# Fitting a nanobody to a DUF4258 protein

A phenylalanine on a β-strand was the most distinctive residue of this site, set among aliphatic side chains, short loops and helices bearing arginines. The target was a DUF4258 domain-containing protein from Burkholderiales. All structures and outcomes here were computed, and none was measured at the bench.

Target sequence: MPRKPTKNQWETLIRHLSVESGSVFFTRHALARMRERQITRLQVLEVLQRGVIRREPEPDIKTGHTLCRMERAITGRNIGVVLALEDASAGAGIVVTALLIGE

Starting nanobody: QVQLVESGGGLVQPGGSLRLSCAASGFDFSKAFMNWVRQPPGKGLEWVSGILGSGDNDVYADSVEGRFTIIRDNDKKMVYLQMTSLKTEDTAVYYCAKDGFRPPGRGRGRFKHEGQGTQVTVSS

Computed backbone of the complex, before any changes:
Amino acid sequence: MPRKPTKNQWETLIRHLSVESGSVFFTRHALARMRERQITRLQVLEVLQRGVIRREPEPDIKTGHTLCRMERAITGRNIGVVLALEDASAGAGIVVTALLIGE
Amino acid sequence: QVQLVESGGGLVQPGGSLRLSCAASGFDFSKAFMNWVRQPPGKGLEWVSGILGSGDNDVYADSVEGRFTIIRDNDKKMVYLQMTSLKTEDTAVYYCAKDGFRPPGRGRGRFKHEGQGTQVTVSS
């Protein structure tokens, strides 16, 4: 039986994708949310590179992809980034949204 | 067998518009990450745009953001690329591609295509 990927396995994948040019993509929705919340693309990448998962990743019913939320405090703001991944061996991740946690 | 058939290319002047179509068969289209990639003359493949199965999550390369729109129709198993404000640097063979990218590594991260593509030429 295939094992459910651990939070650490998801974090490792996300960090790997975030340092490879062309492996992380931004939806128009995510870009709009980033503009509204004054979250830069570089800050999103930092969250993906150095952040942690605090909520169990869950499947997106519409696509079957896994939604992972990475979190990190940057310059006094706790930033969350939701990334869609096909599975734990995905070659690309799609930033679905970015948000300020606790605001 | 996966089949992807591109169409809708042509010759257009700078600033013009064009809509590409991709007919898909042989796989569970509604769950696939569908993409457009292009190959400019004398260059390698370049990713243009992608869209998840729901149609809510469209993504774009910086070079086309704001000018191109990717659209999927799960009922008809079609993907479209609506191109506006075309520039000469958009000249390329455009391919429809199924699935996401592979994990990064030497020689990895390349885009894959199945069809013959459709030629877009932007010229005065």

Numbering runs sequentially along each chain, without an antibody scheme.

## F101->N

With F101->N in CDR3, the binder was predicted to engage the target far more strongly than the starting design, which had no reliable pose. The asparagine grazed target D87, S89, A90 and G91, a stretch that perhaps accommodated a small polar group better than a ring. This mutant became the running best.

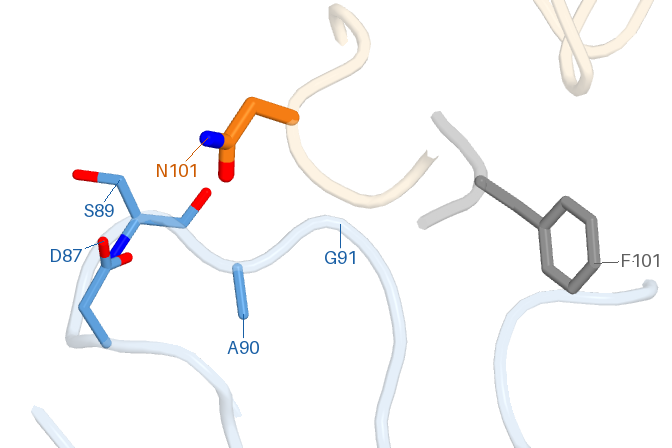
F101->N, with the old side chain in gray, the new in orange, and target D87, S89, A90 and G91 in blue. The close-ups each come from a single predicted structure, whose polar contacts are dashed; the description keeps to bonds found in a majority of the models.

## R102->H

In silico, R102->H lowered affinity. The arginine had brushed target G91, whereas histidine found no steady partner, possibly for lack of reach. Binder R110 also lost its hydrogen bond to the backbone of target G22.

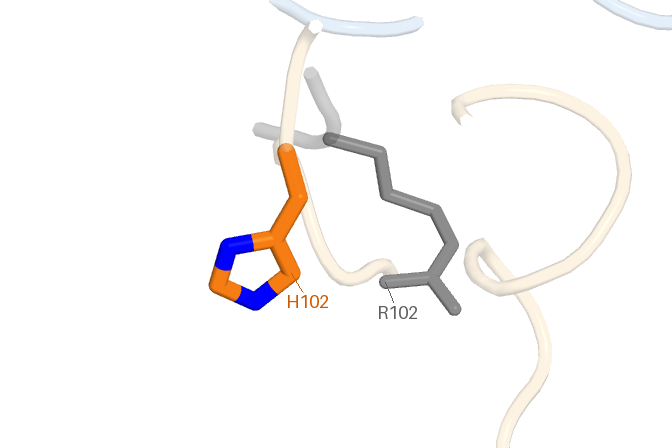
R102->H, with no target residue near enough to draw.

## G53->A

Introduced into CDR2, G53->A severely compromised predicted affinity. Glycine had rested lightly against target T63 and H65, and one added methyl left no dependable pose. Such faint contacts did not explain so large an effect.

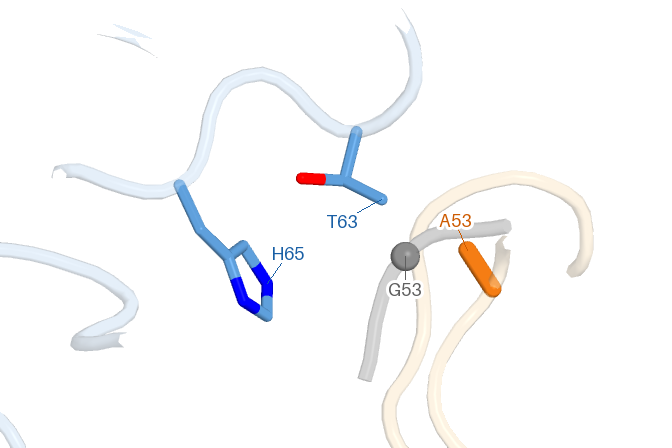
G53->A beside target T63 and H65.

## S54->G, N101->L and P104->L

When the binder took on S54->G, N101->L and P104->L, its modelled engagement was impaired. The pose shifted: binder L101 settled on target F25, position 104 left target H16, and position 54 skimmed target K62 instead of T63. Binder D58 and Y60 gained hydrogen bonds to target R28, but these apparently did not repay losses that included binder F33 coming off target F25 and A92.

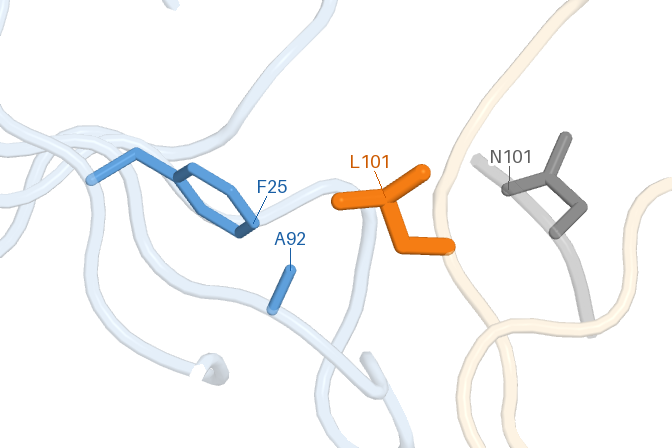
N101->L with target F25 and A92.

## K31->V

K31->V in CDR1 reduced computed affinity. Valine kept the main-chain hydrogen bond to target H65, which needs no particular side chain. The cost may have been indirect, since binder R110 lost its bond to target G22.

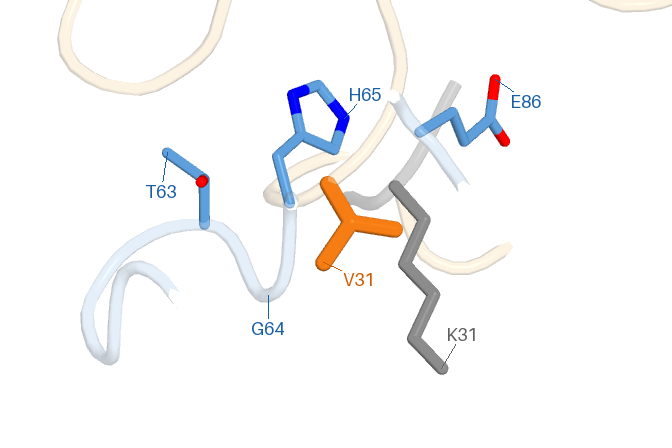
K31->V near target T63, G64, H65 and E86.

## A32->Y, F33->G and N57->F

Together, A32->Y, F33->G and N57->F gave much poorer predicted affinity, with no credible pose. Binder F33 had packed against target F25, A92 and I94, while the other two positions made only glancing contacts. Removing that ring probably hurt, although the two new aromatics could also have crowded the interface.

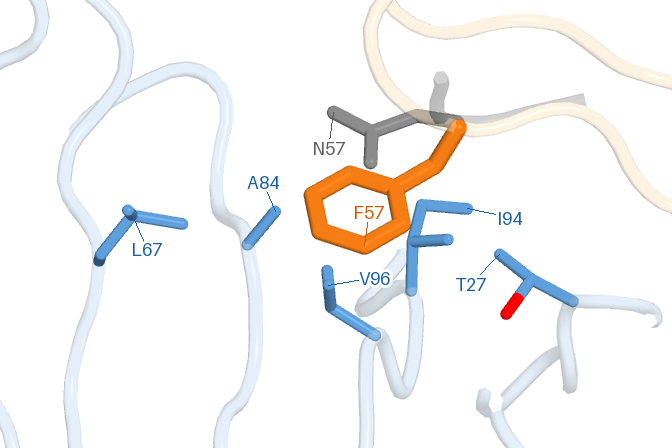
N57->F among target T27, A84, I94 and V96.

## K31->Y, N57->H and F111->S

With K31->Y, N57->H and F111->S, engagement was expected to fall sharply. The binder could no longer be placed reliably. Its F111 had lain against target F25, an aromatic contact that serine cannot reproduce, but the three effects could not be separated.

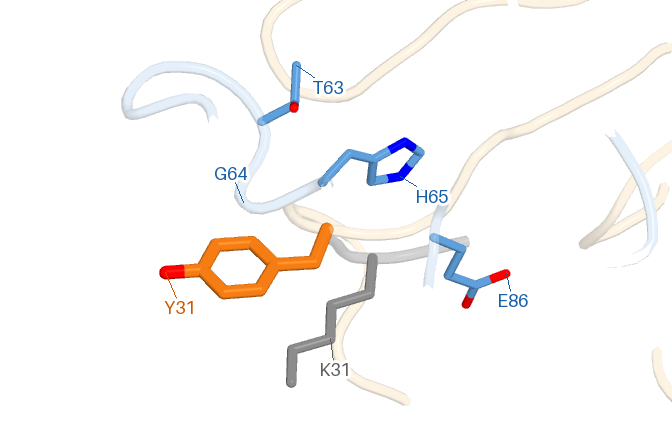
K31->Y near target T63, G64, H65 and E86.

## K31->R, D99->Y and R108->H

In silico, K31->R, D99->Y and R108->H raised affinity. In a shifted pose, binder R31 kept the main-chain bond to target H65 and added hydrogen bonds to the backbones of target G64 and E86, as suits a guanidinium with several donors. Binder D99 had only grazed target A92, whereas tyrosine packed against target F25, G91 and A92 and bonded to the G91 backbone. Binder position 108, previously unengaged, met target E20.

Binder D58 also paired backbone to backbone with target R28, while binder R110 gave up its bonds to target G22 and G91. All three substitutions passed into the running best.

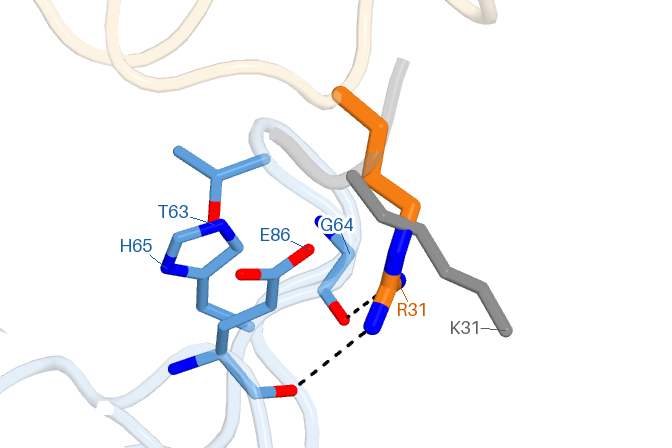
K31->R with target T63, G64, H65 and E86.

## D56->H

Introduced alone, D56->H in CDR2 badly compromised modelled affinity. Aspartate had skimmed target T27 and H29, but histidine lay near target K62. Binder R31 lost its bond to target G64 and binder L52 came off target T63, suggesting a disturbance that spread beyond the substitution.

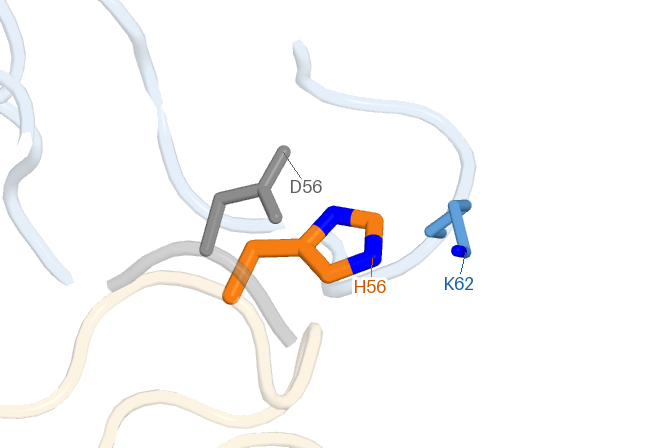
D56->H beside target K62.

## Y99->E

Once the binder carried Y99->E, its predicted engagement was greatly impaired. Glutamate preserved the contacts with target G91 and A92, including the hydrogen bond, but not the packing on target F25, which pointed to the ring as the valuable part. Binder E65 gained a salt bridge to target R28, while binder D58 lost its backbone pairing there.

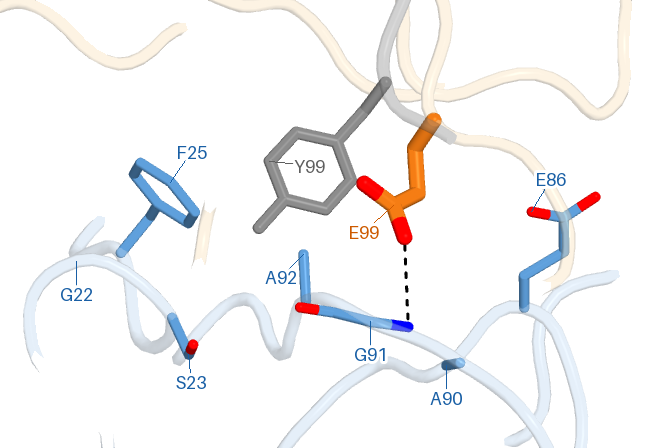
Y99->E with target F25, E86, G91 and A92.

## R31->T, N57->P and R102->K

By calculation, R31->T, N57->P and R102->K lowered affinity steeply. Binder P57 packed against target T27 and I94, but the pose moved, and neither T31 nor K102 of the binder held a steady contact. The arginine at 102 had packed on target G91 and made a main-chain bond with target S89. New bonds from binder Y60 to target F26 and R28 evidently did not compensate.

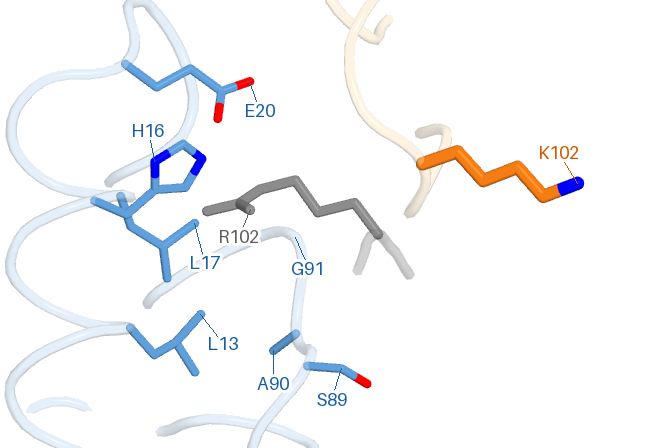
R102->K near target H16, E20, S89 and G91.

## R31->T

On its own, R31->T gave far weaker predicted affinity. The main-chain bond to target H65 survived, but those to target G64 and E86 vanished, presumably beyond threonine's reach. Binder D58 again lost its pairing with target R28.

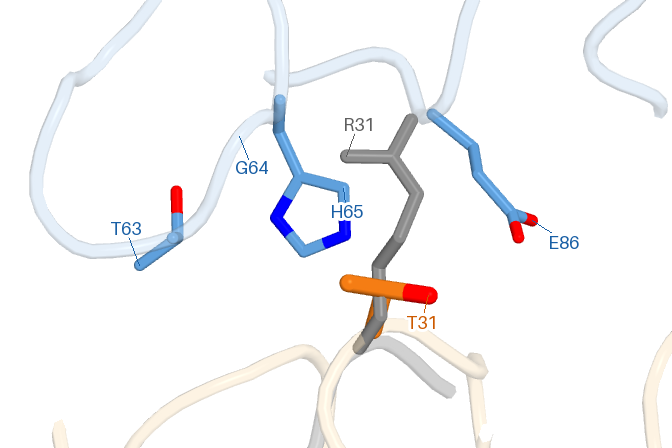
R31->T near target T63, G64, H65 and E86.

## R31->H, L52->S and V59->W

With R31->H, L52->S and V59->W, modelled engagement was severely impaired, and no trustworthy pose emerged. Binder L52 had packed against target T63, H65 and I94, and binder V59 against target F25, F26 and T27. Beyond the lost arginine, serine may have offered too little hydrophobic surface and tryptophan too much bulk.

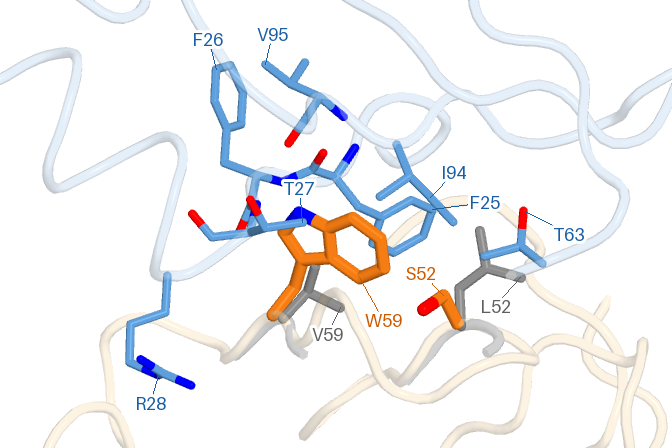
V59->W and L52->S with target F25, F26, T27, T63 and I94.

## V59->I, P104->S and F111->N

In silico, V59->I, P104->S and F111->N decreased affinity. Isoleucine kept valine's contacts, and binder position 104 was unengaged before and after. The likeliest cause was therefore the loss of binder F111 from target F25, though a salt bridge between binder D62 and target R41 also disappeared.

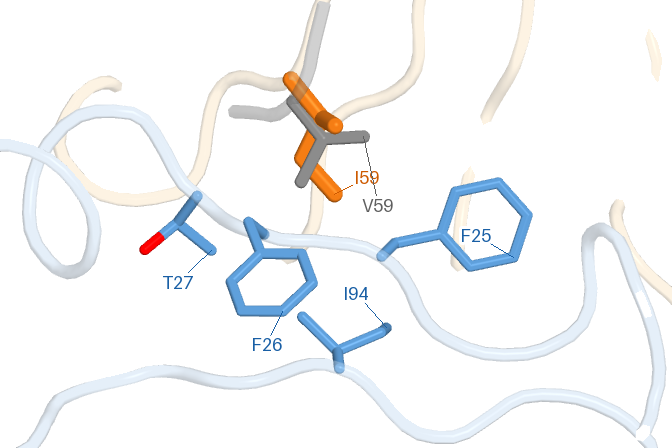
V59->I against target F25, F26, T27 and I94.

## R31->K, Y99->D and R106->G

Combining R31->K, Y99->D and R106->G left computed affinity heavily compromised. In the altered pose, lysine retained only the main-chain bond to target H65, and aspartate left target F25 to sit near the like-charged target E86. Binder position 106 made only marginal contact either way, so the two reversions probably dominated.

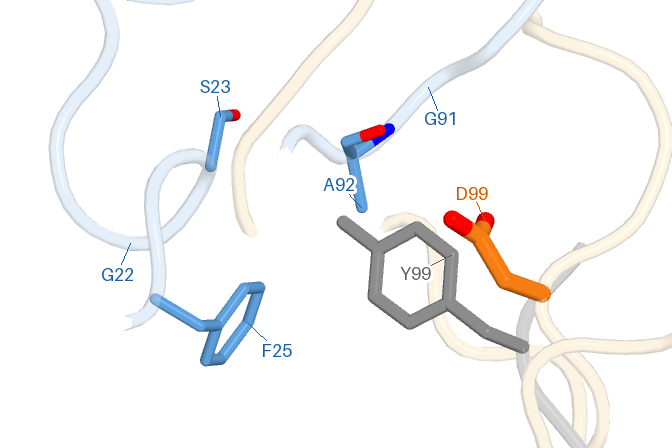
Y99->D with target F25, G91 and A92.

## R31->S, G53->E and V59->E

When the binder took on R31->S, G53->E and V59->E, engagement was predicted to be far poorer, with no convincing pose. Serine lacks arginine's reach, and binder E59 would have brought a charge against target F25. Either was a plausible cause, as was the glutamate introduced near target T63.

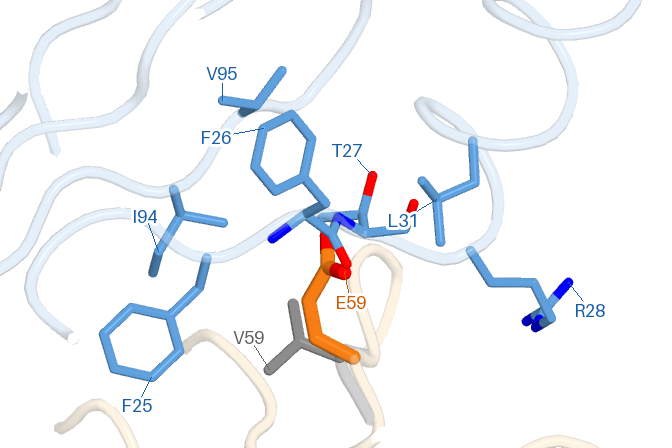
V59->E near target F25, F26, T27 and R28.

## G53->Y, D56->H and N57->G

In silico, G53->Y, D56->H and N57->G increased affinity. Binder Y53 packed against target T63 and V96, where glycine had merely brushed T63, and binder H56 settled on target H29. Binder G57 kept only a light touch on target T27, and binder R102 lost its bond to target S89.

This mutant became the running best, although D56->H and a smaller addition at position 53 had each fared very badly alone. Glycine at 57 may have freed CDR2 to seat both rings, but no mutant isolated that effect.

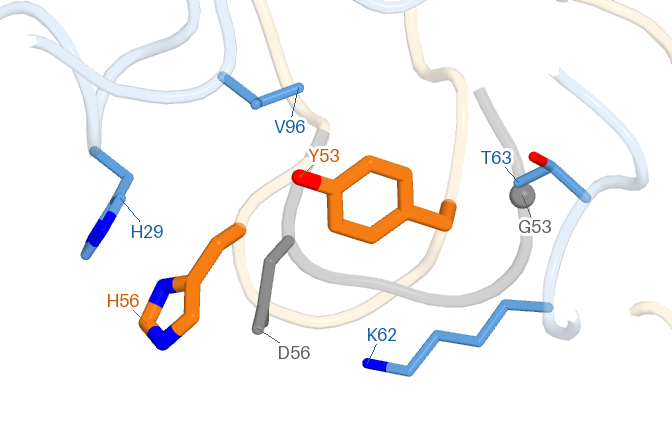
G53->Y and D56->H with target H29, K62, T63 and V96.

## What the target wants from a binder

The best design overall carried K31->R, G53->Y, D56->H, N57->G, D99->Y, F101->N and R108->H. It had a confidently modelled interface and was predicted to bind far better than the start.

Final sequence: QVQLVESGGGLVQPGGSLRLSCAASGFDFSRAFMNWVRQPPGKGLEWVSGILYSGHGDVYADSVEGRFTIIRDNDKKMVYLQMTSLKTEDTAVYYCAKYGNRPPGRGHGRFKHEGQGTQVTVSS

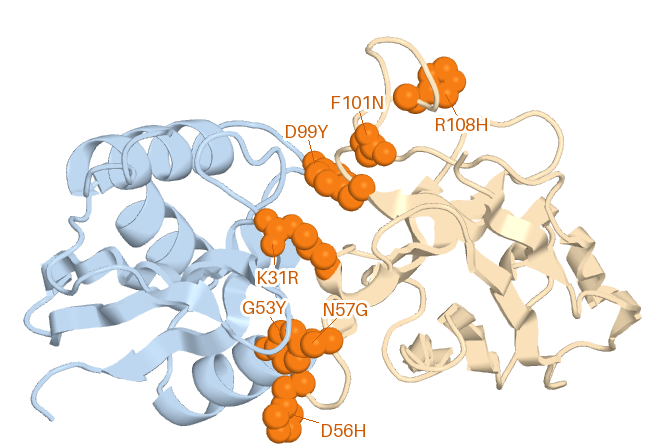
The final complex, with the target in pale blue, the binder in pale orange and side chains that differ from the start as orange spheres.

The predictions favored a hydrophobic collar around target F25, built from aromatics at binder positions 33, 47, 99 and 111 and a compact aliphatic residue at 59. They also favored arginine at binder position 31, reaching the backbones of target G64 and E86, and asparagine at binder position 101. Single substitutions directly supported binder R31, Y99, N101 and R102.

In CDR2, the preferred arrangement put binder L52 on target H65 and I94, and had binder D58 holding target R28 through both backbone pairing and a salt bridge. Binder Y53, H56 and G57 were supported only as a set.

The predictions argued against shortening binder R31, placing acids at binder position 99 and, on evidence from combined substitutions, stripping rings from around target F25 or putting bulk or charge at binder position 59. An attractive new contact was not enough by itself: the salt bridge from binder E65 to target R28 was gained only in mutants predicted to bind far worse.